Target: Immunity protein 30 domain-containing protein, from Flavobacterium.

Target sequence: MNIEQILLQINTFKVNEEMEDYEVSDFFDGIMESIDNLKILEDLHKEQLIKTLFNFLKKHDPEMEEDFSFIHLIESIDKPNYSIYSKQLIECNIQNPNLTSIILLNRYLNALDGDAWKKNVAILRSITEGNEYTSFIRQETLEYYQYQIDKEAV

Starting binder sequence: RRRRRRRRFSFLGSFAADIFDEAREEISRLRASGDDEALADFLSDFRYYARFVVPFSLSDEYAEVLR

Here is the predicted structure of the unmutated complex.
Amino acid sequence: MNIEQILLQINTFKVNEEMEDYEVSDFFDGIMESIDNLKILEDLHKEQLIKTLFNFLKKHDPEMEEDFSFIHLIESIDKPNYSIYSKQLIECNIQNPNLTSIILLNRYLNALDGDAWKKNVAILRSITEGNEYTSFIRQETLEYYQYQIDKEAV
Amino acid sequence: RRRRRRRRFSFLGSFAADIFDEAREEISRLRASGDDEALADFLSDFRYYARFVVPFSLSDEYAEVLR
């Protein structure tokens, strides 16, 4: 399976009420296997894959429950550098935060310290204060924000 | 959802790799015991804790623990 076929599969995959949790996880595990079989990804393809995965989140309910196979996949594409991933992650949480992207941001913050941590933890705070977001999104984000603040104070 | 920290996985805010070794050992022990309910309870507690503490750079290591 080539990169264009992989991108098409992600772009056309839709989660609906009839899907079991394992069906969503099996899909993203399959995508990870297909990417592993390509062996080497150029930066352009990494950028396209990560963008397509964030667009998947944007196409679904922002309160849609997170799936770890998705999280594992999107975090694995740009290792060990992560410059492409981190840029798009930050852009997502500024522009279109959702439950999964907030969890991804918290996981990213767990690898930061100092000024980088301070800059990016402010994104969580901004989400908690955004009147345009649902109470569910604000409350979930507040738990992650509080965790980050409490961790730093200790 | 509980407001208090879970006792097994207190908030340390550091070195997730040690926690992975402890989790692998406990999962192995629970599987060997055949106590599926205790295993499910442990995994639920661990996943809840992991949502807060695991850094993204350890995504493969965390996935292996859950395998």

All structures and binding effects described here are computed predictions, and none has been measured.

## Design 1: Y62H

Is the binder replacement Y62H beneficial, detrimental or neutral relative to the parent, the best design so far?

Prediction: Strongly detrimental. Y62, in the binder's fourth helix, rests against target F68. With histidine there, the complex cannot be modelled reliably. A more polar ring may be a poor partner for the hydrophobic phenylalanine. The starting binder remains the parent.

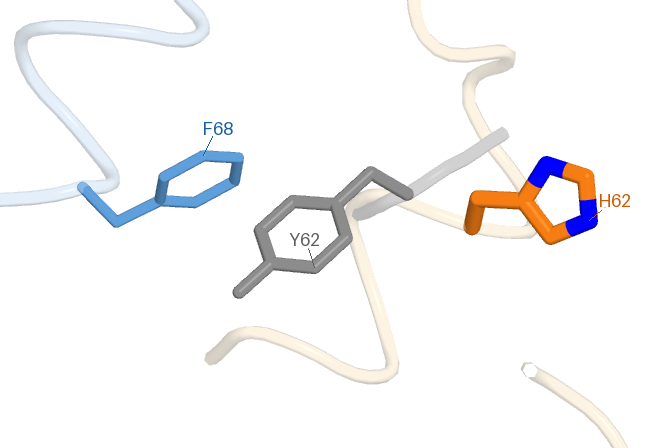
Y62H beside target F68, with the old side chain in gray, the new one in orange and the target in blue. In every panel, a dashed line is a polar contact in that particular model; some don't hold up in repeat predictions, and the text doesn't count them.

## Design 2: S59E

Will S59E let the binder engage the target more strongly?

Prediction: No, far less strongly. S59, also in the fourth helix, lies against target E75 and hydrogen-bonds to it. The variant has no dependable bound arrangement. Glutamate probably both removes a hydrogen-bond donor and brings a repelling negative charge up to E75. The parent stays.

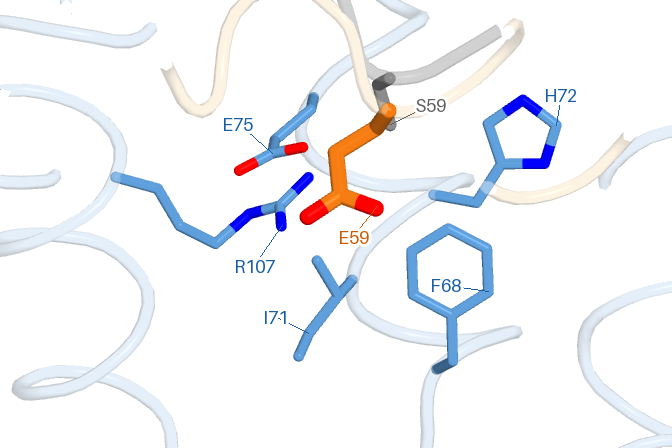
S59E laid onto the parent's pose, near target F68, I71, H72, E75 and R107.

## Design 3: V53M/P55V

Does V53M/P55V make this a better or a worse binder?

Prediction: A much worse binder. V53, at the end of the third helix, touches target Y147 and hydrogen-bonds through its backbone to target N110. P55, in the following loop, sits against target N110 and A111. The variant finds no convincing placement. Losing proline's rigidity may loosen the loop, but methionine could also be responsible. Neither replacement is kept.

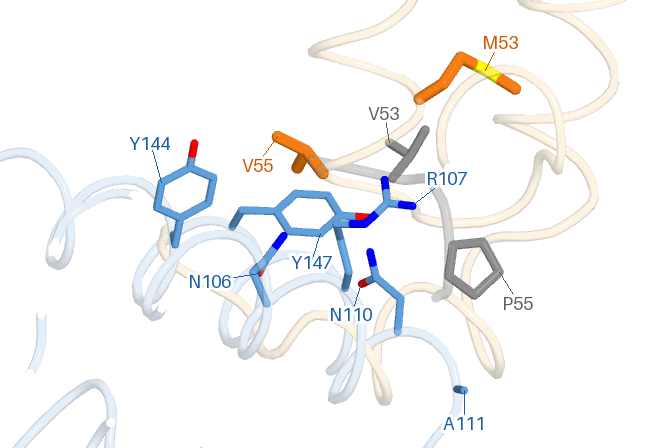
V53M/P55V laid onto the parent's pose, near target N106, R107, N110, A111, Y144 and Y147.

## Design 4: S59L/D60S

Which label fits S59L/D60S: beneficial, detrimental or neutral?

Prediction: Highly detrimental. In the parent's fourth helix, S59 bonds to target E75, while D60 makes a hydrogen bond to target H72 and a salt bridge to target K79. The variant yields no trustworthy complex. Leucine cannot supply the hydroxyl and serine cannot supply the charge, so either loss, or both, could explain the result. The parent is unchanged.

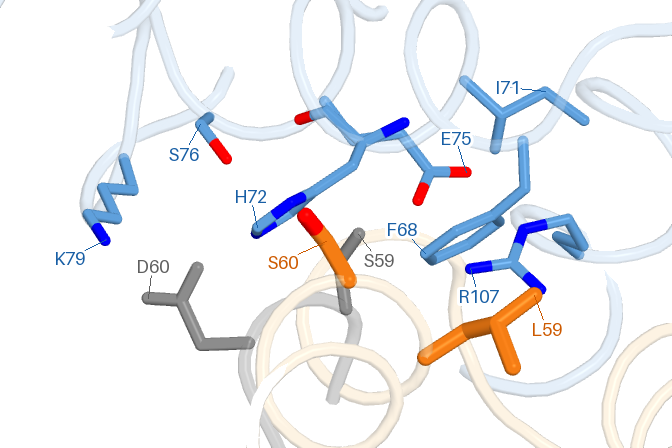
S59L/D60S laid onto the parent's pose, with target residues including H72, E75, S76 and K79.

## Design 5: F52L/S59H

Will the binder hold the target more tightly with F52L/S59H?

Prediction: No, about as tightly. In the third helix, L52 keeps the backbone bonds to target N106 and N110 and the contacts with target Y144 and Y147, but no longer reaches target E143. H59 trades serine's bond with target E75 for bonds to that residue's backbone and to target Y82, and also touches target H72 and S76.

Elsewhere, binder R51 loses its salt bridge to target E140, while binder Y48, A50 and R51 gain contacts. Gains and losses may cancel, and the pair is not adopted.

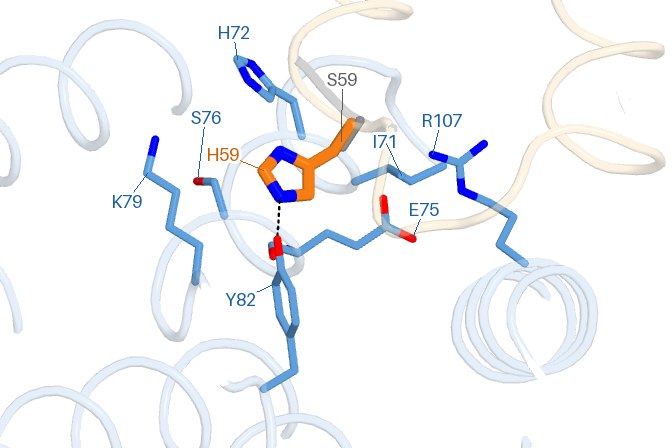
S59H among target residues including H72, E75, S76 and Y82.

## Design 6: F56V

Would you expect a better or a worse binder from F56V?

Prediction: A better binder. F56, in the loop between the third and fourth helices, contacts target E75, Y82, Y85, R107, Y108 and A111. Valine gives up Y85 and A111 but keeps the rest, including the backbone-to-backbone hydrogen bond with R107.

The contacts alone do not explain the gain. Perhaps a compact hydrophobic side chain settles into this site more easily than a bulky ring. This design becomes the parent.

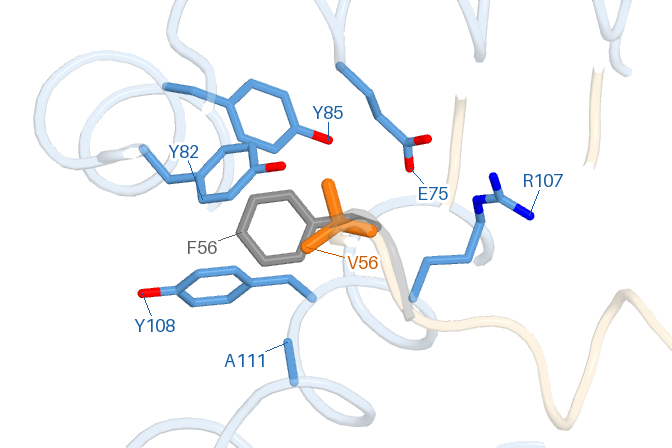
F56V surrounded by target E75, Y82, Y85, R107, Y108 and A111.

## Design 7: V53H/Y62V

Choose one label for V53H/Y62V: beneficial, detrimental or neutral.

Prediction: Beneficial. H53 still lies against target Y147 and now hydrogen-bonds to it, though this position's backbone bond to target N110 disappears. V62 preserves the contact with target F68. Nearby, binder A50 gains a backbone bond to target R107, and binder R51 moves its salt bridge from target E66 to E65.

Histidine plausibly suits tyrosine by offering both a ring and a polar partner. Set beside Y62H, valine suggests that position 62 needs a hydrophobic surface more than a ring. The credit cannot be divided, and both replacements join F56V in the new parent.

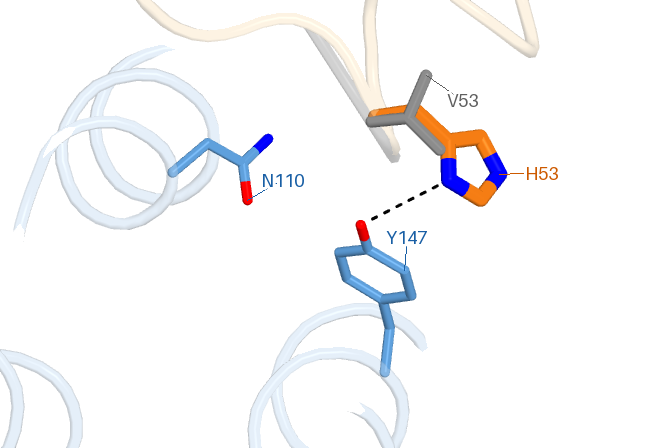
V53H beside target N110 and Y147.

## Design 8: F52W/S57R

Will F52W/S57R strengthen the binder's grip on the target?

Prediction: No, the grip is about the same. W52 reproduces phenylalanine's contacts with target E143, Y144 and Y147, along with its backbone bonds. In the loop, R57 only grazes target Y82, as serine does, and also brushes target A111. Binder R51 loses touch with target Y144, and binder A63 with target F68. The larger side chains seem to find little new to hold, and the parent stays.

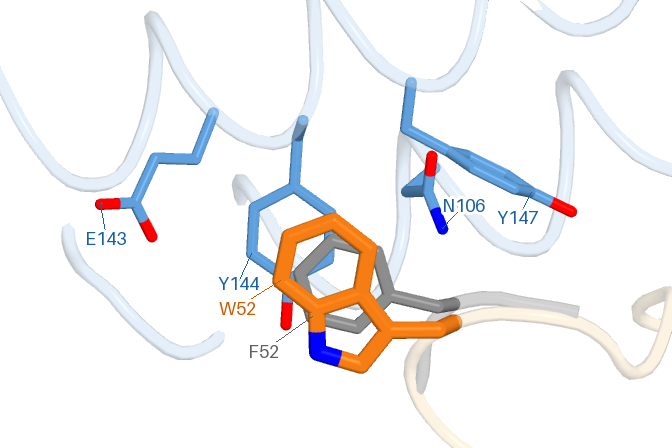
F52W next to target N106, E143, Y144 and Y147.

## Design 9: R51A/V56I

Does R51A/V56I turn this into a better or a worse binder?

Prediction: Neither; it stays comparable. In the third helix, A51 loses the salt bridge to target E65 but retains the contacts with target I103 and Y144 and the backbone bond to target N106. I56 reaches target Y85 and stops nestling against target R107, though their backbone bond persists. Binder Y48 gains a hydrogen bond to target E143.

The salt bridge appears dispensable, unless these gains mask its loss. Neither replacement is carried forward.

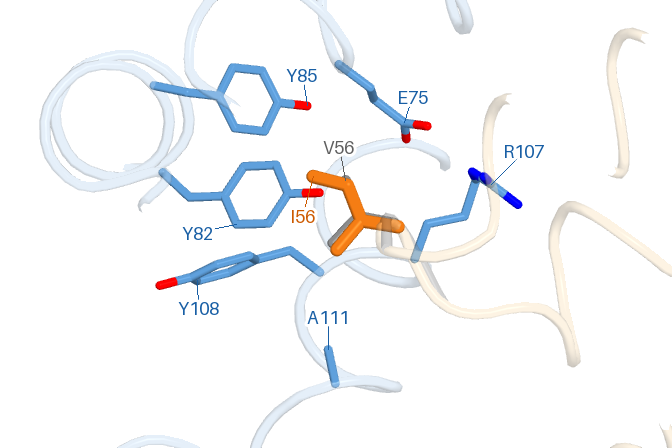
V56I among target E75, Y82, Y85, R107, Y108 and A111.

## Design 10: A50K/R51D

Should A50K/R51D be called beneficial, detrimental or neutral?

Prediction: Severely detrimental. The parent's A50 bonds through its backbone to target R107, and R51 pairs with target E65. No reliable complex emerges for the variant. Since alanine is tolerated at 51 in design 9, losing arginine seems an insufficient explanation. Aspartate may repel E65, and lysine may crowd or repel R107. The parent is retained.

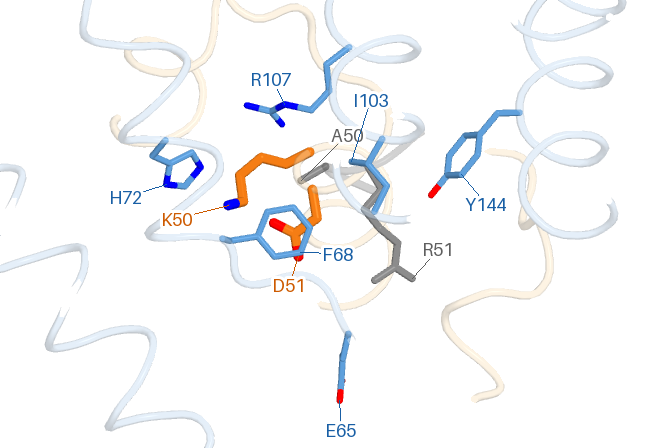
A50K/R51D near target E65, F68, H72, I103, R107 and Y144.

## Design 11: R1S

Will R1S let the binder engage the target more strongly?

Prediction: No, about as strongly. Neither arginine nor serine at the binder's N-terminus makes a lasting contact with the target, so this charge probably matters little to the interface. The parent keeps R1.

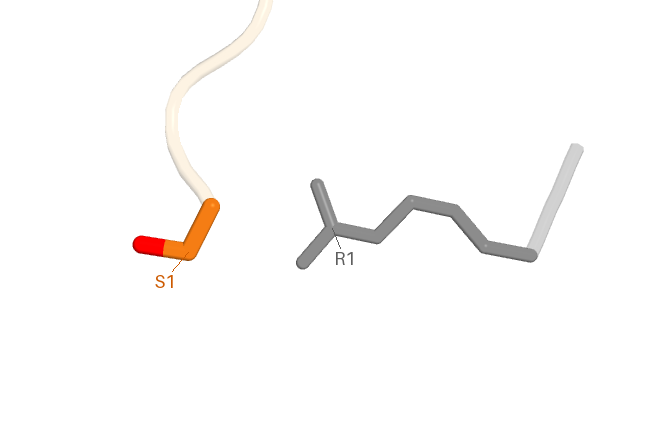
R1S, with the old binder laid onto the new pose and no target residue close enough to be drawn.

## Design 12: S57D

How would you assess S57D: a better binder or a worse one?

Prediction: Neither; the two are comparable. Aspartate turns this loop position's glancing contact with target Y82 into a fuller one, but forms no hydrogen bond or salt bridge. With arginine also tolerated in design 8, position 57 looks peripheral and fairly indifferent to charge. S57 stays.

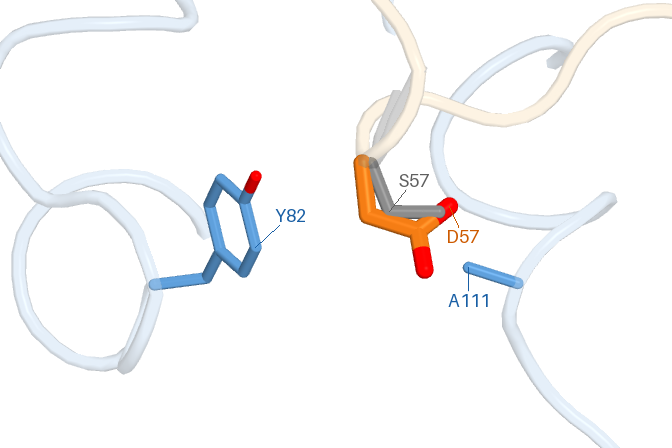
S57D beside target Y82 and A111.

## Design 13: A63G

Is A63G beneficial, detrimental or neutral?

Prediction: Neutral. A63, in the fourth helix, rests against target F68 and H72, whereas glycine hardly reaches either. The methyl group apparently contributes little, even though alanine generally supports a helix better than glycine does. The parent is unchanged.

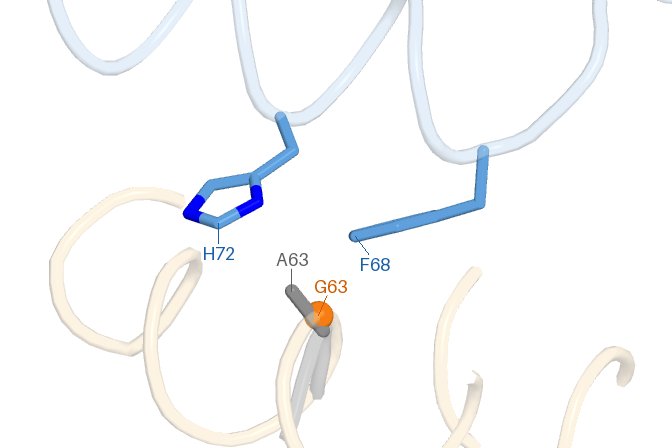
A63G facing target F68 and H72.

## Design 14: S59D/A63M

Will the binder attach more strongly with S59D/A63M?

Prediction: No, much less strongly. D59 hydrogen-bonds to target H72 and forms a salt bridge with target R107, but puts its negative charge close to target E75 in place of serine's bond. M63 keeps H72 and loses target F68. The whole binder shifts, with its R51 leaving target E65 and Y144 for E66, and its A50 meeting F68.

Repulsion from E75 would agree with S59E, although methionine's bulk may also displace the helix. Both replacements are dropped.

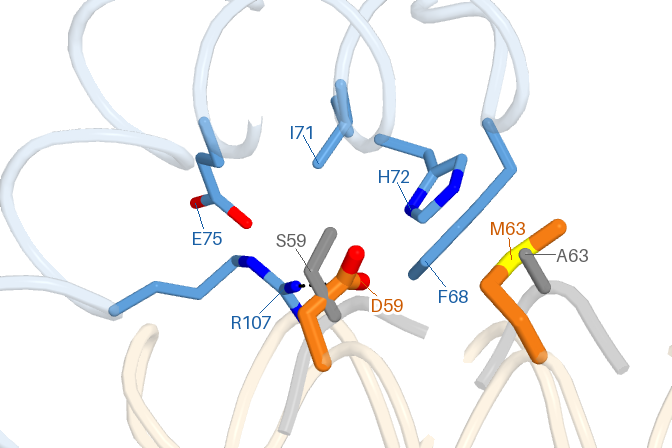
S59D/A63M near target F68, I71, H72, E75 and R107.

## Design 15: A50V/V56A

Is the binder better or worse with A50V/V56A?

Prediction: Neither; it remains comparable. V50 keeps the backbone bond to target R107 and adds a contact with target F68. A56 holds on to target E75 and R107, backbone bond included, but lets go of target Y82 and Y108. Binder R51 lies less closely against target E65, and binder A63 loses F68.

Valine at 50 may offset a loss at 56, or the backbone bond at 56 may matter more than filling the site. The parent stays.

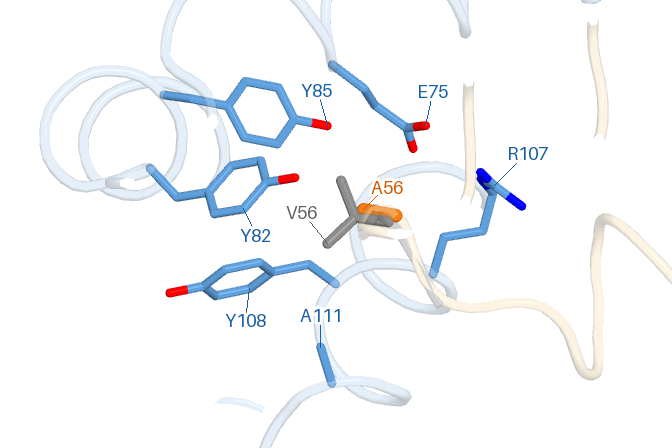
V56A within the site formed by target E75, Y82, Y85, R107, Y108 and A111.

## Design 16: S59Q/L66Y

Choose one label for S59Q/L66Y: beneficial, detrimental or neutral.

Prediction: Strongly detrimental. Q59 touches target E75 and S76, but hydrogen-bonds to target H72 instead of E75. Near the end of the fourth helix, L66 leans on target F68, while tyrosine makes no lasting contact. Farther away, binder F52 and V54 lose backbone bonds to target Y147 and R107 respectively, and binder R51 loses target Y144.

The disturbance seems to spread across the interface, and either replacement could start it. Neither is kept.

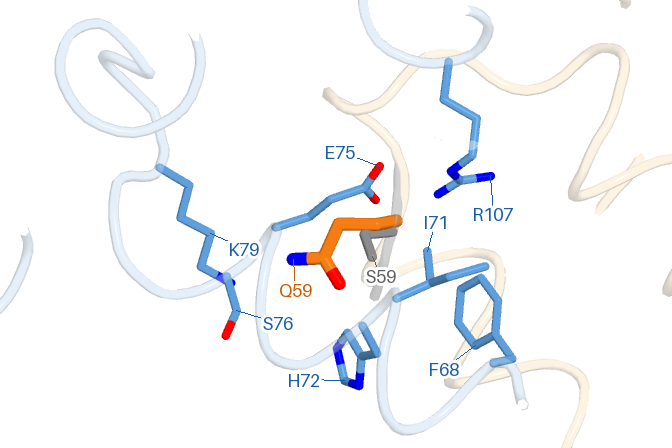
S59Q among target residues including H72, E75, S76 and R107.

## What the target wants from a binder

The best design overall is design 7, which carries V53H/F56V/Y62V. It has a confidently modelled interface and is predicted to bind far better than the starting binder.

Final sequence: RRRRRRRRFSFLGSFAADIFDEAREEISRLRASGDDEALADFLSDFRYYARFHVPVSLSDEVAEVLR

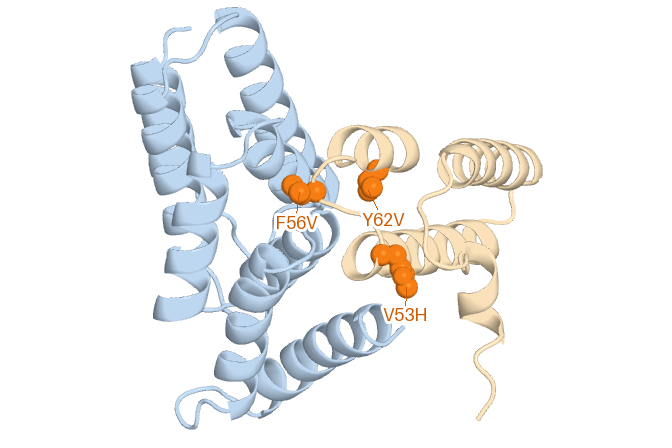
The whole final complex, with the target in pale blue, the binder in pale orange and the side chains changed from the start as orange spheres.

The predictions favor a binder whose segment from 50 to 56 offers backbone hydrogen bonds to target N106, R107, N110 and Y147. Along it, they favor a hydrophobic side chain at 52 against target Y144 and Y147, histidine at 53 beside Y147, and a compact hydrophobic residue such as valine at 56. P55 is worth preserving, although it is never replaced on its own.

In the fourth helix, the predictions favor serine at 59, bonded to target E75. Histidine, which bonds to that residue's backbone, is the only alternative tried that appears in a comparable design. D60 supplies polar partners for target H72 and K79, while nonpolar V62, A63 and L66 cover target F68. The advantage of H53 and V62 is seen only for the pair. Positions 1 and 57 appear permissive.

The clearest things to avoid are a negative charge at 59 and histidine at 62. Aspartate at 51, lysine at 50, leucine or glutamine at 59, methionine at 53 or 63 and tyrosine at 66 are also suspect, though each appears only alongside another replacement. Extra contacts alone do not bring stronger predicted binding.